Scientist: The target is the bacterial inorganic pyrophosphatase Ppa: MITTSLEKIGNKEIAAYERPKNLRATSVPFTGSPRNHPIDTEKIQLVTDAFSRLAAYYEFRADDIAFIEELASLVDPEGEVAPMVRVWVKRSSIGLRAFPFLVDEPKMSDQES

The starting antibody Fv, numbered sequentially along each chain, is: VH: QVQLVESGGGLVQPGGSLRLSCAASGLPVRVRQLNWVRQAPGKGLEWVSVIAQFEGTYYADSVKGRFTISRHNSKNTLYLEMNSLRPEDTAVYYCARLRGRKHLYMDVWGQGTTVTVSS VL: DIQLTQSPSSLSASVGDRVTITCQASQDIGDNLNWYQQKPGKAPKLLIYDASTLQTGVPSRFSASGSGTDFTFTISSLQPEDIATYYCQHAGGSDSPMTTFGGGTKVEIK

Co-folded model of the target and the binder:
Amino acid sequence: MITTSLEKIGNKEIAAYERPKNLRATSVPFTGSPRNHPIDTEKIQLVTDAFSRLAAYYEFRADDIAFIEELASLVDPEGEVAPMVRVWVKRSSIGLRAFPFLVDEPKMSDQES
Amino acid sequence: QVQLVESGGGLVQPGGSLRLSCAASGLPVRVRQLNWVRQAPGKGLEWVSVIAQFEGTYYADSVKGRFTISRHNSKNTLYLEMNSLRPEDTAVYYCARLRGRKHLYMDVWGQGTTVTVSS
Amino acid sequence: DIQLTQSPSSLSASVGDRVTITCQASQDIGDNLNWYQQKPGKAPKLLIYDASTLQTGVPSRFSASGSGTDFTFTISSLQPEDIATYYCQHAGGSDSPMTTFGGGTKVEIK
């Protein structure tokens, strides 16, 4: 039985929010800049390069995240600041990895009748 | 089990300030939308403020400019900082977790903390 | 802004009765309506979301239907523990998380 630490809040008690001891055994870490999911509030996005619109990114269900850690922010050459996190995602979860690309003009072929 | 516990309510004079806290367990507040809903004595429920998972805070018109929602990620705690308090802010304040894909609903609620604004 | 009008504001019924509460939205909101129960002295509890989906653990005597502007909440057989105030709520989404509650319907046992 795992005993959870308790915190007192006035005359009430609540389990403390602590780093789980078995994280590496039960979860996989991913590092990136977090984003709100644009259409599904059950999910989050984690961008591998916060300063590129073409950077690959992950999507995870919030329920599959066992623990999240704040990391040092990144700063681009123009002084823009990106928050960084490490998310620990439960093993056997299904995530999405996406690779944005620039849509170019379609090639038009000549047709011969 | 997911739990939310509010605290920080009390008696305060008009024009005063108060900070409410909502401690959470069983969920990382960093990855969830959370909000405050209040209920004046004998009245219905009134939404107050919401904070998005990573960026975005939103307020009811009645509190905009006076209240600030925030969270402390390492303490797993949501806050509502209330300034320039008025007698009409007297209420029980609840925090609640929002769920949903397109449409949001409040599936976990705290038990509330009481704020009384009077001379 | 969306306004929600609940009817009736209060009602009394006997144990075993069918109870019906309505909620009318000021404009078409699709199925974006939730129902909550608040027992005296307690925090609200979610019963139904997305107009008709029953939350896990909620008894099957609770149901709801509707879309657009007219919504109905039903208790098929009122029980003593169902004494409460019931609220409808229009919820926001990922791009507009603002929300509105109806005025509530107080349900009492005769």

Colleague: All structures and binding outcomes here come from computational prediction, not measurement.

Scientist: What happens with VH p.Arg30Lys, p.Gly100Asn and p.Leu104Arg?

Colleague: The candidate is predicted to bind far more weakly. In the starting baseline, VH Arg30 touches target Ile68 and forms a salt bridge with Glu70. In CDR-H3, Gly100 hydrogen-bonds through its backbone to target Thr41 and Glu42, while Leu104 rests against Thr41. The candidate has no reliable pose, so its contacts are unknown.

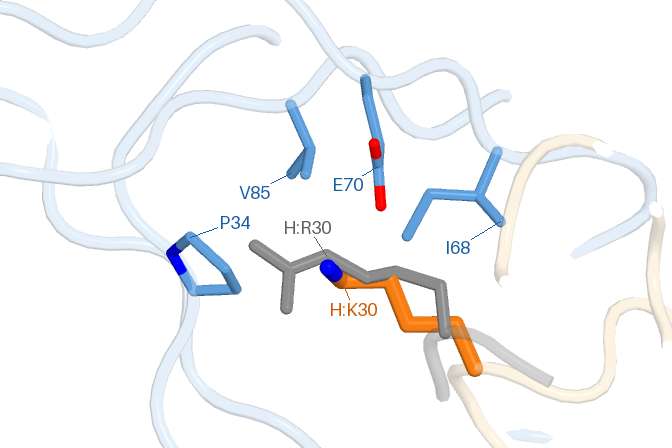
VH p.Arg30Lys near target Ile68 and Glu70, with the old side chain gray, the new one orange and target residues blue. The close-ups each come from a single predicted structure, whose polar contacts are dashed; the text follows the consensus of the predictions, so the two can differ.

Scientist: And VH p.Val31Tyr with p.Arg101His?

Colleague: That pair is predicted to impair binding. VH Val31, in CDR-H1, sits against target Ala62, and VH Arg101 pairs with target Asp40. Tyrosine adds bulk and histidine largely removes the charge, but with the pose uncertain, neither can be singled out.

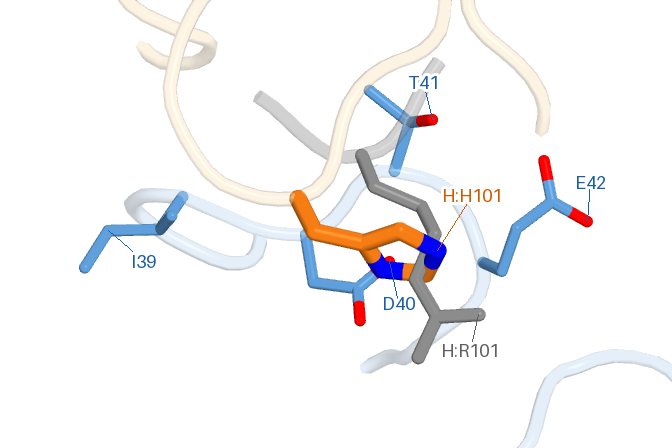
VH p.Arg101His beside target Asp40 and Thr41.

Scientist: How about VH p.Pro28Trp and p.Phe54Leu?

Colleague: This candidate is predicted to bind more weakly, with no dependable placement. VH Pro28 normally meets target Tyr17, while VH Phe54, in CDR-H2, covers target Pro34, Arg35, Asn36 and Ile44. Leucine may cover less, or tryptophan may fit awkwardly.

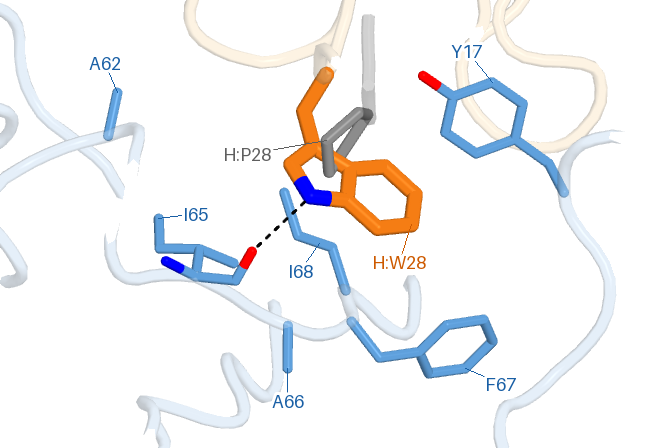
VH p.Pro28Trp near target Tyr17, Phe67 and Ile68.

Scientist: What about VH p.Arg32Ser with p.Phe54Glu?

Colleague: Together they are predicted to impair binding severely. Serine cannot reproduce the salt bridges from VH Arg32 to target Glu42 and Asp63, and glutamate brings charge to a partly hydrophobic patch. These are inferences, since the pose is unresolved.

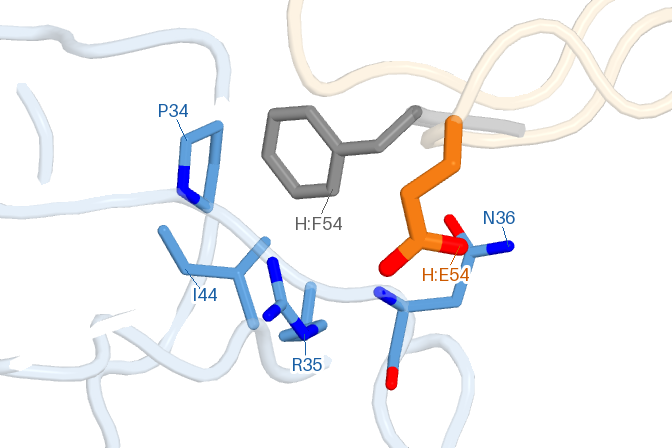
VH p.Phe54Glu overlaid on the baseline pose, near target Pro34 and Ile44.

Scientist: Suppose the edits are VH p.Phe54Tyr and p.Glu55Asp?

Colleague: Predicted binding is essentially unchanged, so the baseline stays. VH Tyr54 keeps target Arg35 and Asn36 but loses Pro34 and Ile44. VH Asp55 gives up the backbone hydrogen bond to target Asn36, and framework VH Asn73 loses its bond to target Glu70. Those contacts seem dispensable here.

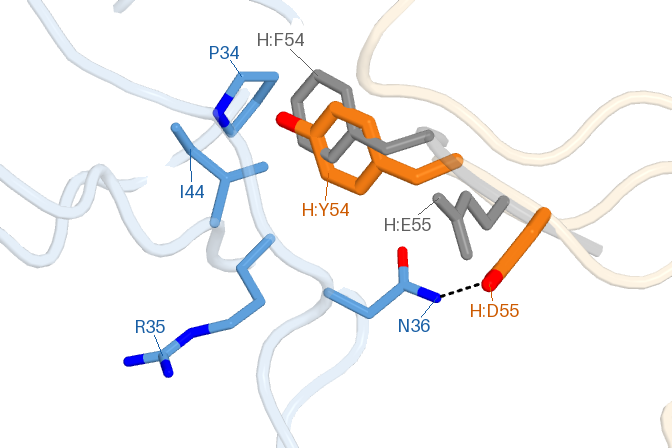
VH p.Phe54Tyr and p.Glu55Asp beside target Arg35 and Asn36.

Scientist: What do VH p.Gly100Ser and VL p.Ser94Asp do?

Colleague: They give a candidate predicted to bind much more weakly, without a trustworthy pose. VL Ser94, in CDR-L3, hydrogen-bonds to the backbone of target Pro38, and aspartate is a poor hydrogen-bond donor. A side chain at VH position 100 might also disturb the close backbone approach to target Thr41.

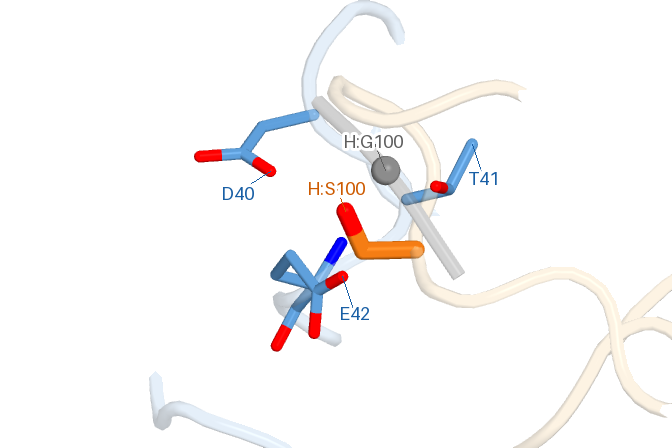
VH p.Gly100Ser overlaid on the baseline pose, beside target Thr41 and Glu42.

Scientist: And VH p.Gly100Ser with p.Arg101His and p.Lys102Met?

Colleague: Again the edits are predicted to impair binding greatly, leaving the pose uncertain. VH Lys102 only grazes target Ile39, whereas Gly100 and Arg101 both make backbone bonds to target Thr41. Losing glycine is a recurring suspect, though never tested alone.

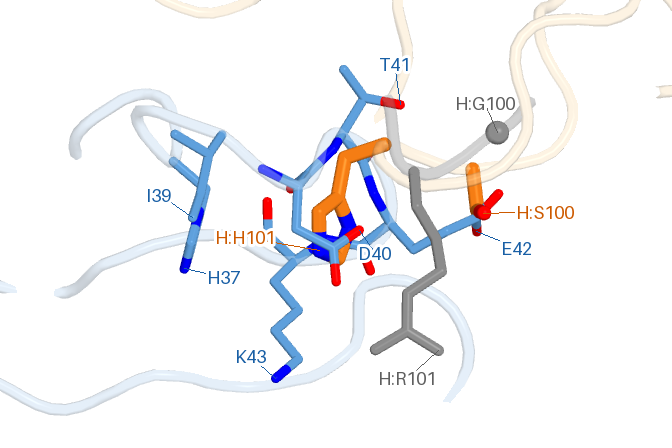
VH p.Arg101His and p.Gly100Ser overlaid on the baseline pose, near target Asp40, Thr41 and Glu42.

Scientist: How does VH p.Arg32Thr with p.Arg99His fare?

Colleague: It is predicted to bind far more weakly. Both VH arginines form salt bridges with target Glu42 and Asp63. No convincing pose emerges, but removing both plausibly leaves that acidic patch without a countercharge.

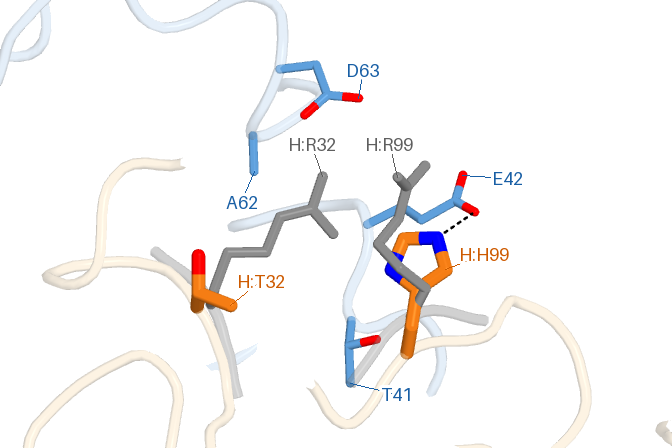
VH p.Arg99His and p.Arg32Thr near target Glu42 and Asp63.

Scientist: What about VH p.Gln33Trp and p.Arg101Glu?

Colleague: This candidate is predicted to bind far more tightly and becomes the baseline. VH Trp33 packs against target Thr41, which glutamine hardly reached, and VH Gly100 gains a backbone-to-backbone bond with that threonine. Surprisingly, VH Glu101 trades the salt bridge with target Asp40 for a like-charge contact, and VH Arg32 loses its bridge to target Glu42. Better packing, or relief of the repulsion between VH Arg101 and target Lys43, may outweigh those losses.

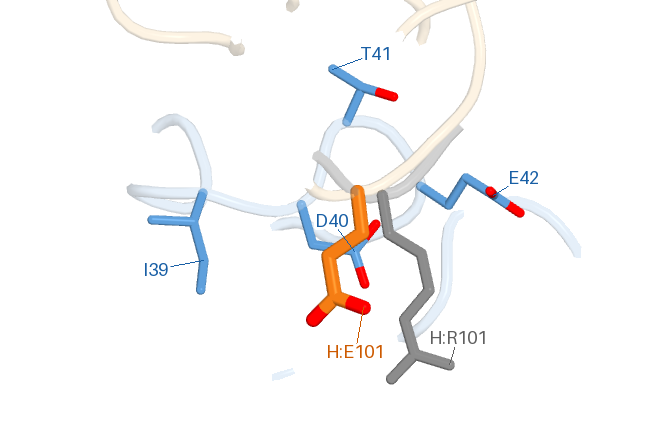
VH p.Arg101Glu beside target Asp40 and Thr41.

Scientist: On that baseline, what do VH p.Pro28Phe and p.Ala52Asp do?

Colleague: They are predicted to impair binding sharply. VH Phe28 extends beyond target Tyr17 to Ile65, Ala66, Phe67 and Ile68, and VH Asp52 hydrogen-bonds to target Asn36, which alanine only brushed. But the pose shifts: VH Ser25 leaves target Ile14 and Ala15, and VH Phe54 leaves target Ile44. The displacement, or partly burying a charge, may cost more than the new contacts return.

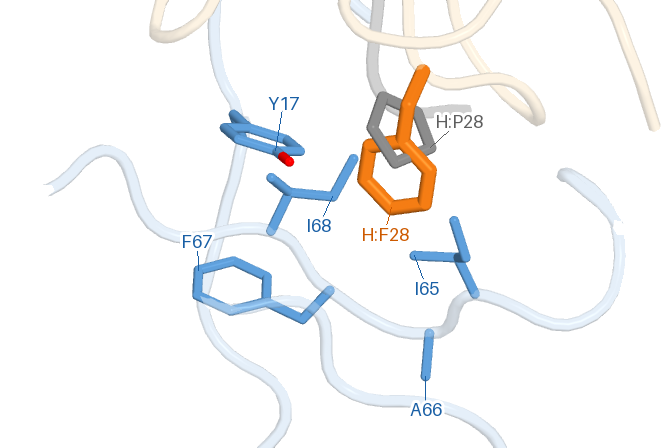
VH p.Pro28Phe near target Tyr17, Ile65 and Phe67.

Scientist: And VH p.Pro28Phe and p.Ala52Asp together with p.Phe54Glu?

Colleague: That is predicted to bind more weakly than the baseline, though the drop is smaller. The pose still shifts, and VH Phe28 and Asp52 make the same contacts. VH Glu54 loses target Pro34 and Ile44 but gains a side-chain hydrogen bond to Asn36, which may explain why glutamate softens the loss in this setting.

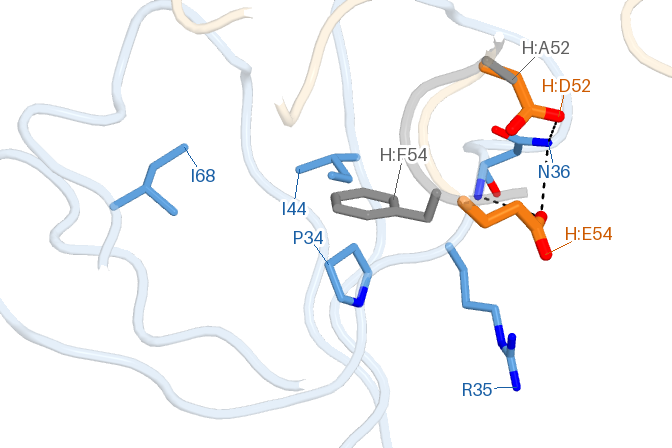
VH p.Phe54Glu and p.Ala52Asp near target Arg35 and Asn36.

Scientist: What about VH p.Phe54Glu and p.Leu104Tyr with VL p.Ser94Gly?

Colleague: The combination is predicted to impair binding. VH Tyr104 still meets target Thr41 and adds a hydrogen bond to the Ile39 backbone. However, VH Glu54 loses target Ile44, VL Gly94 loses the bond to target Pro38, and VH Gln53 swaps its bond with target Thr41 for one with Asn36. The losses apparently dominate.

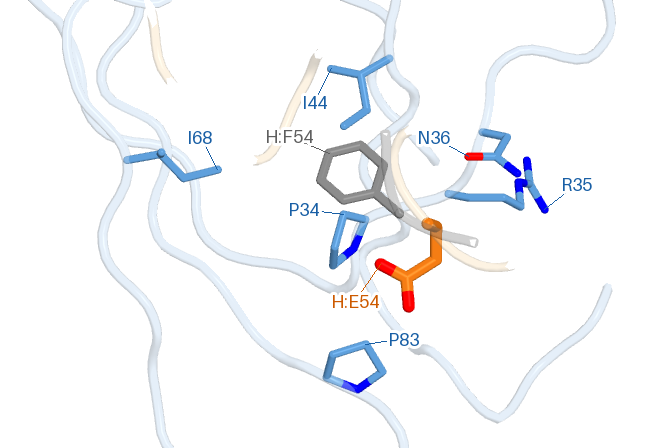
VH p.Phe54Glu near target Pro34, Arg35 and Ile44.

Scientist: How do VH p.Arg30Lys, p.Arg99Tyr and p.Tyr105Phe fare?

Colleague: The candidate is predicted to bind much more weakly and cannot be placed reliably. Tyrosine cannot keep the salt bridges of VH Arg99, and lysine may not match the hold of VH Arg30 on target Ile68 and Glu70. VH Tyr105 has only a glancing contact with target Glu42.

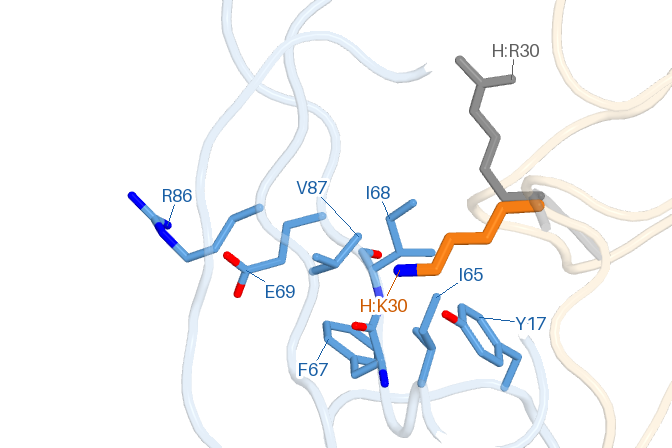
VH p.Arg30Lys overlaid on the baseline pose, near target Phe67 and Ile68.

Scientist: And VH p.Val31Arg with p.Tyr105Asp?

Colleague: Those are predicted to impair binding heavily, with the pose again in doubt. In this baseline, VH Val31 nestles among target Ile44, Ala62 and Ile65, a hydrophobic setting probably ill suited to arginine. VH Asp105 could also repel target Glu42.

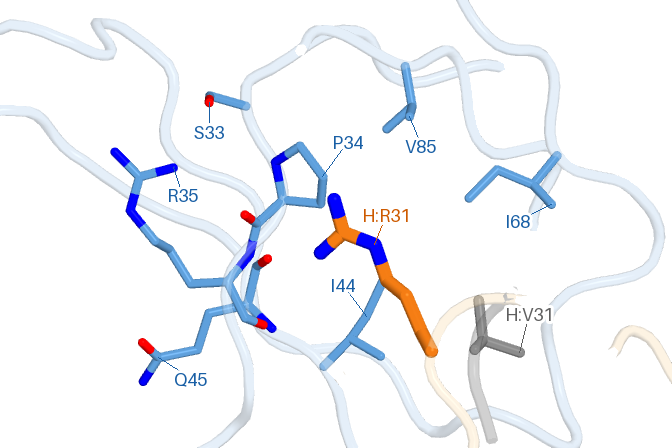
VH p.Val31Arg overlaid on the baseline pose, near target Ile44 and Ile68.

Scientist: What comes of VH p.Pro28Tyr, p.Arg99Asn and p.Glu101Asp?

Colleague: This candidate is predicted to bind more tightly, and it becomes the baseline. VH Tyr28 keeps target Tyr17, adds Ile65 and Phe67, and hydrogen-bonds to the Ile68 backbone. VH Asn99 replaces salt bridges with hydrogen bonds to target Thr41 and Glu42, avoiding arginine's repulsion from target Arg61. VH Asp101 sits against target Asp40 much as glutamate did. The edits share the credit.

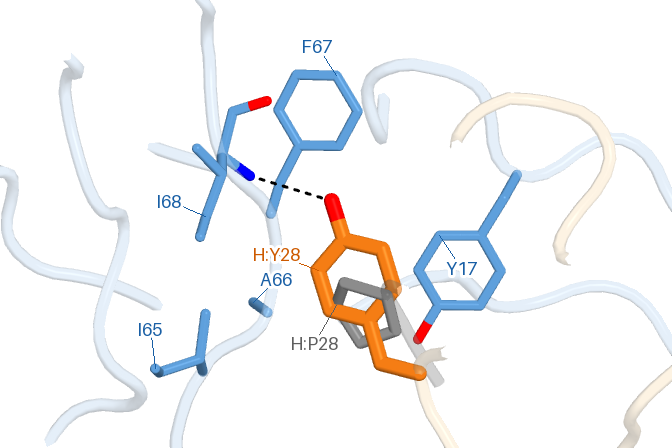
VH p.Pro28Tyr near target Tyr17, Phe67 and Ile68.

Scientist: What about VH p.Tyr28Trp, p.Leu98Val and p.Asp101Arg?

Colleague: They are predicted to impair binding. VH Arg101 restores the salt bridge with target Asp40, while VH Val98, like leucine, scarcely reaches target Thr41. VH Trp28 loses target Ile65 and bonds to the backbone of Ala66 instead of Ile68. VH Asn99 also loses its bond to target Thr41. The restored bridge evidently does not compensate.

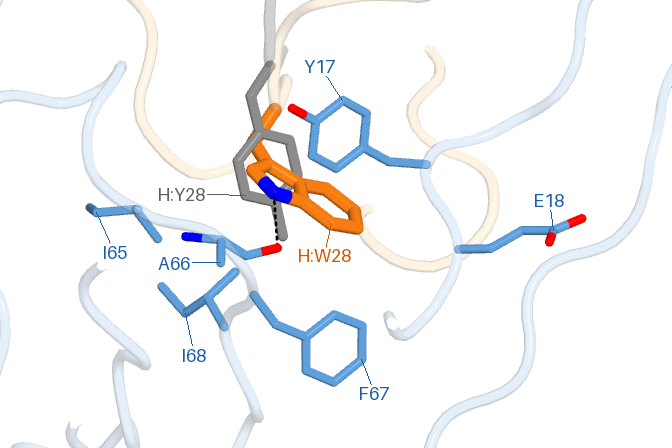
VH p.Tyr28Trp near target Tyr17, Ala66 and Phe67.

Scientist: And VH p.Tyr28Ile with VL p.Ser94Asn?

Colleague: Binding is predicted to stay about level, so neither edit is kept. VH Ile28 packs against target Ile65, Ala66 and Phe67 but loses Tyr17 and the Ile68 bond. VL Asn94 bonds to the target backbone at His37 and Ile39 rather than His37 and Pro38, and adds packing on Pro38 and Ile39. Gains and losses may cancel.

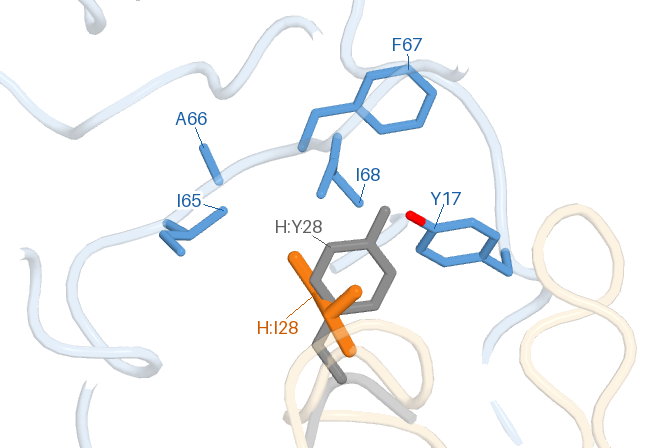
VH p.Tyr28Ile near target Ile65, Ala66 and Phe67.

Scientist: Which design is best overall?

Colleague: The one carrying VH p.Pro28Tyr, p.Gln33Trp, p.Arg99Asn and p.Arg101Asp, predicted to bind far more tightly than the start: VH: QVQLVESGGGLVQPGGSLRLSCAASGLYVRVRWLNWVRQAPGKGLEWVSVIAQFEGTYYADSVKGRFTISRHNSKNTLYLEMNSLRPEDTAVYYCARLNGDKHLYMDVWGQGTTVTVSS VL: DIQLTQSPSSLSASVGDRVTITCQASQDIGDNLNWYQQKPGKAPKLLIYDASTLQTGVPSRFSASGSGTDFTFTISSLQPEDIATYYCQHAGGSDSPMTTFGGGTKVEIK

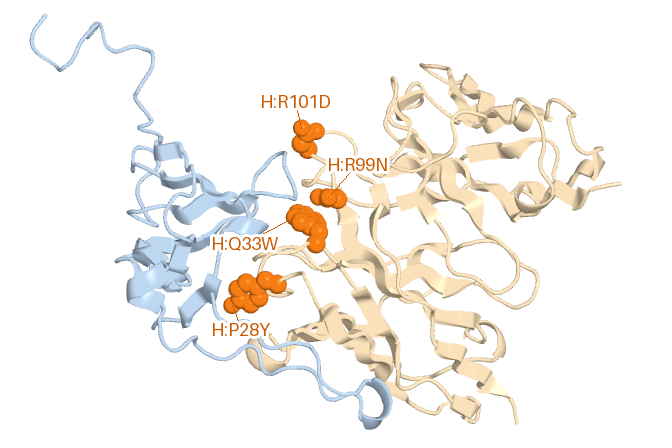
The final complex, with the target pale blue, the binder pale orange and side chains that differ from the start as orange spheres.

Scientist: So what does this target want from a binder?

Colleague: The predictions favor a close fit around target Thr41, with VH Trp33 and Leu104 for packing and Gly100, Asn99 and Gln53 for hydrogen bonds. They favor keeping VH Arg30 opposite target Glu70 and VH Arg32 opposite Asp63, yet accept an acid at VH position 101 beside target Asp40.

The hydrophobic surface around target Ile65 and Phe67 suits tyrosine, or perhaps isoleucine, at VH position 28, with a small nonpolar residue at 31. VH position 54 does well with an aromatic ring near target Arg35 and Asn36, and VL position 94 with a small, neutral hydrogen-bond donor.

The predictions argue against replacing VH Gly100, Arg30 or Arg32, enlarging VH Val31, or placing tryptophan at VH position 28 or aspartate at 52. Because those edits always come in combinations, each warning remains an inference.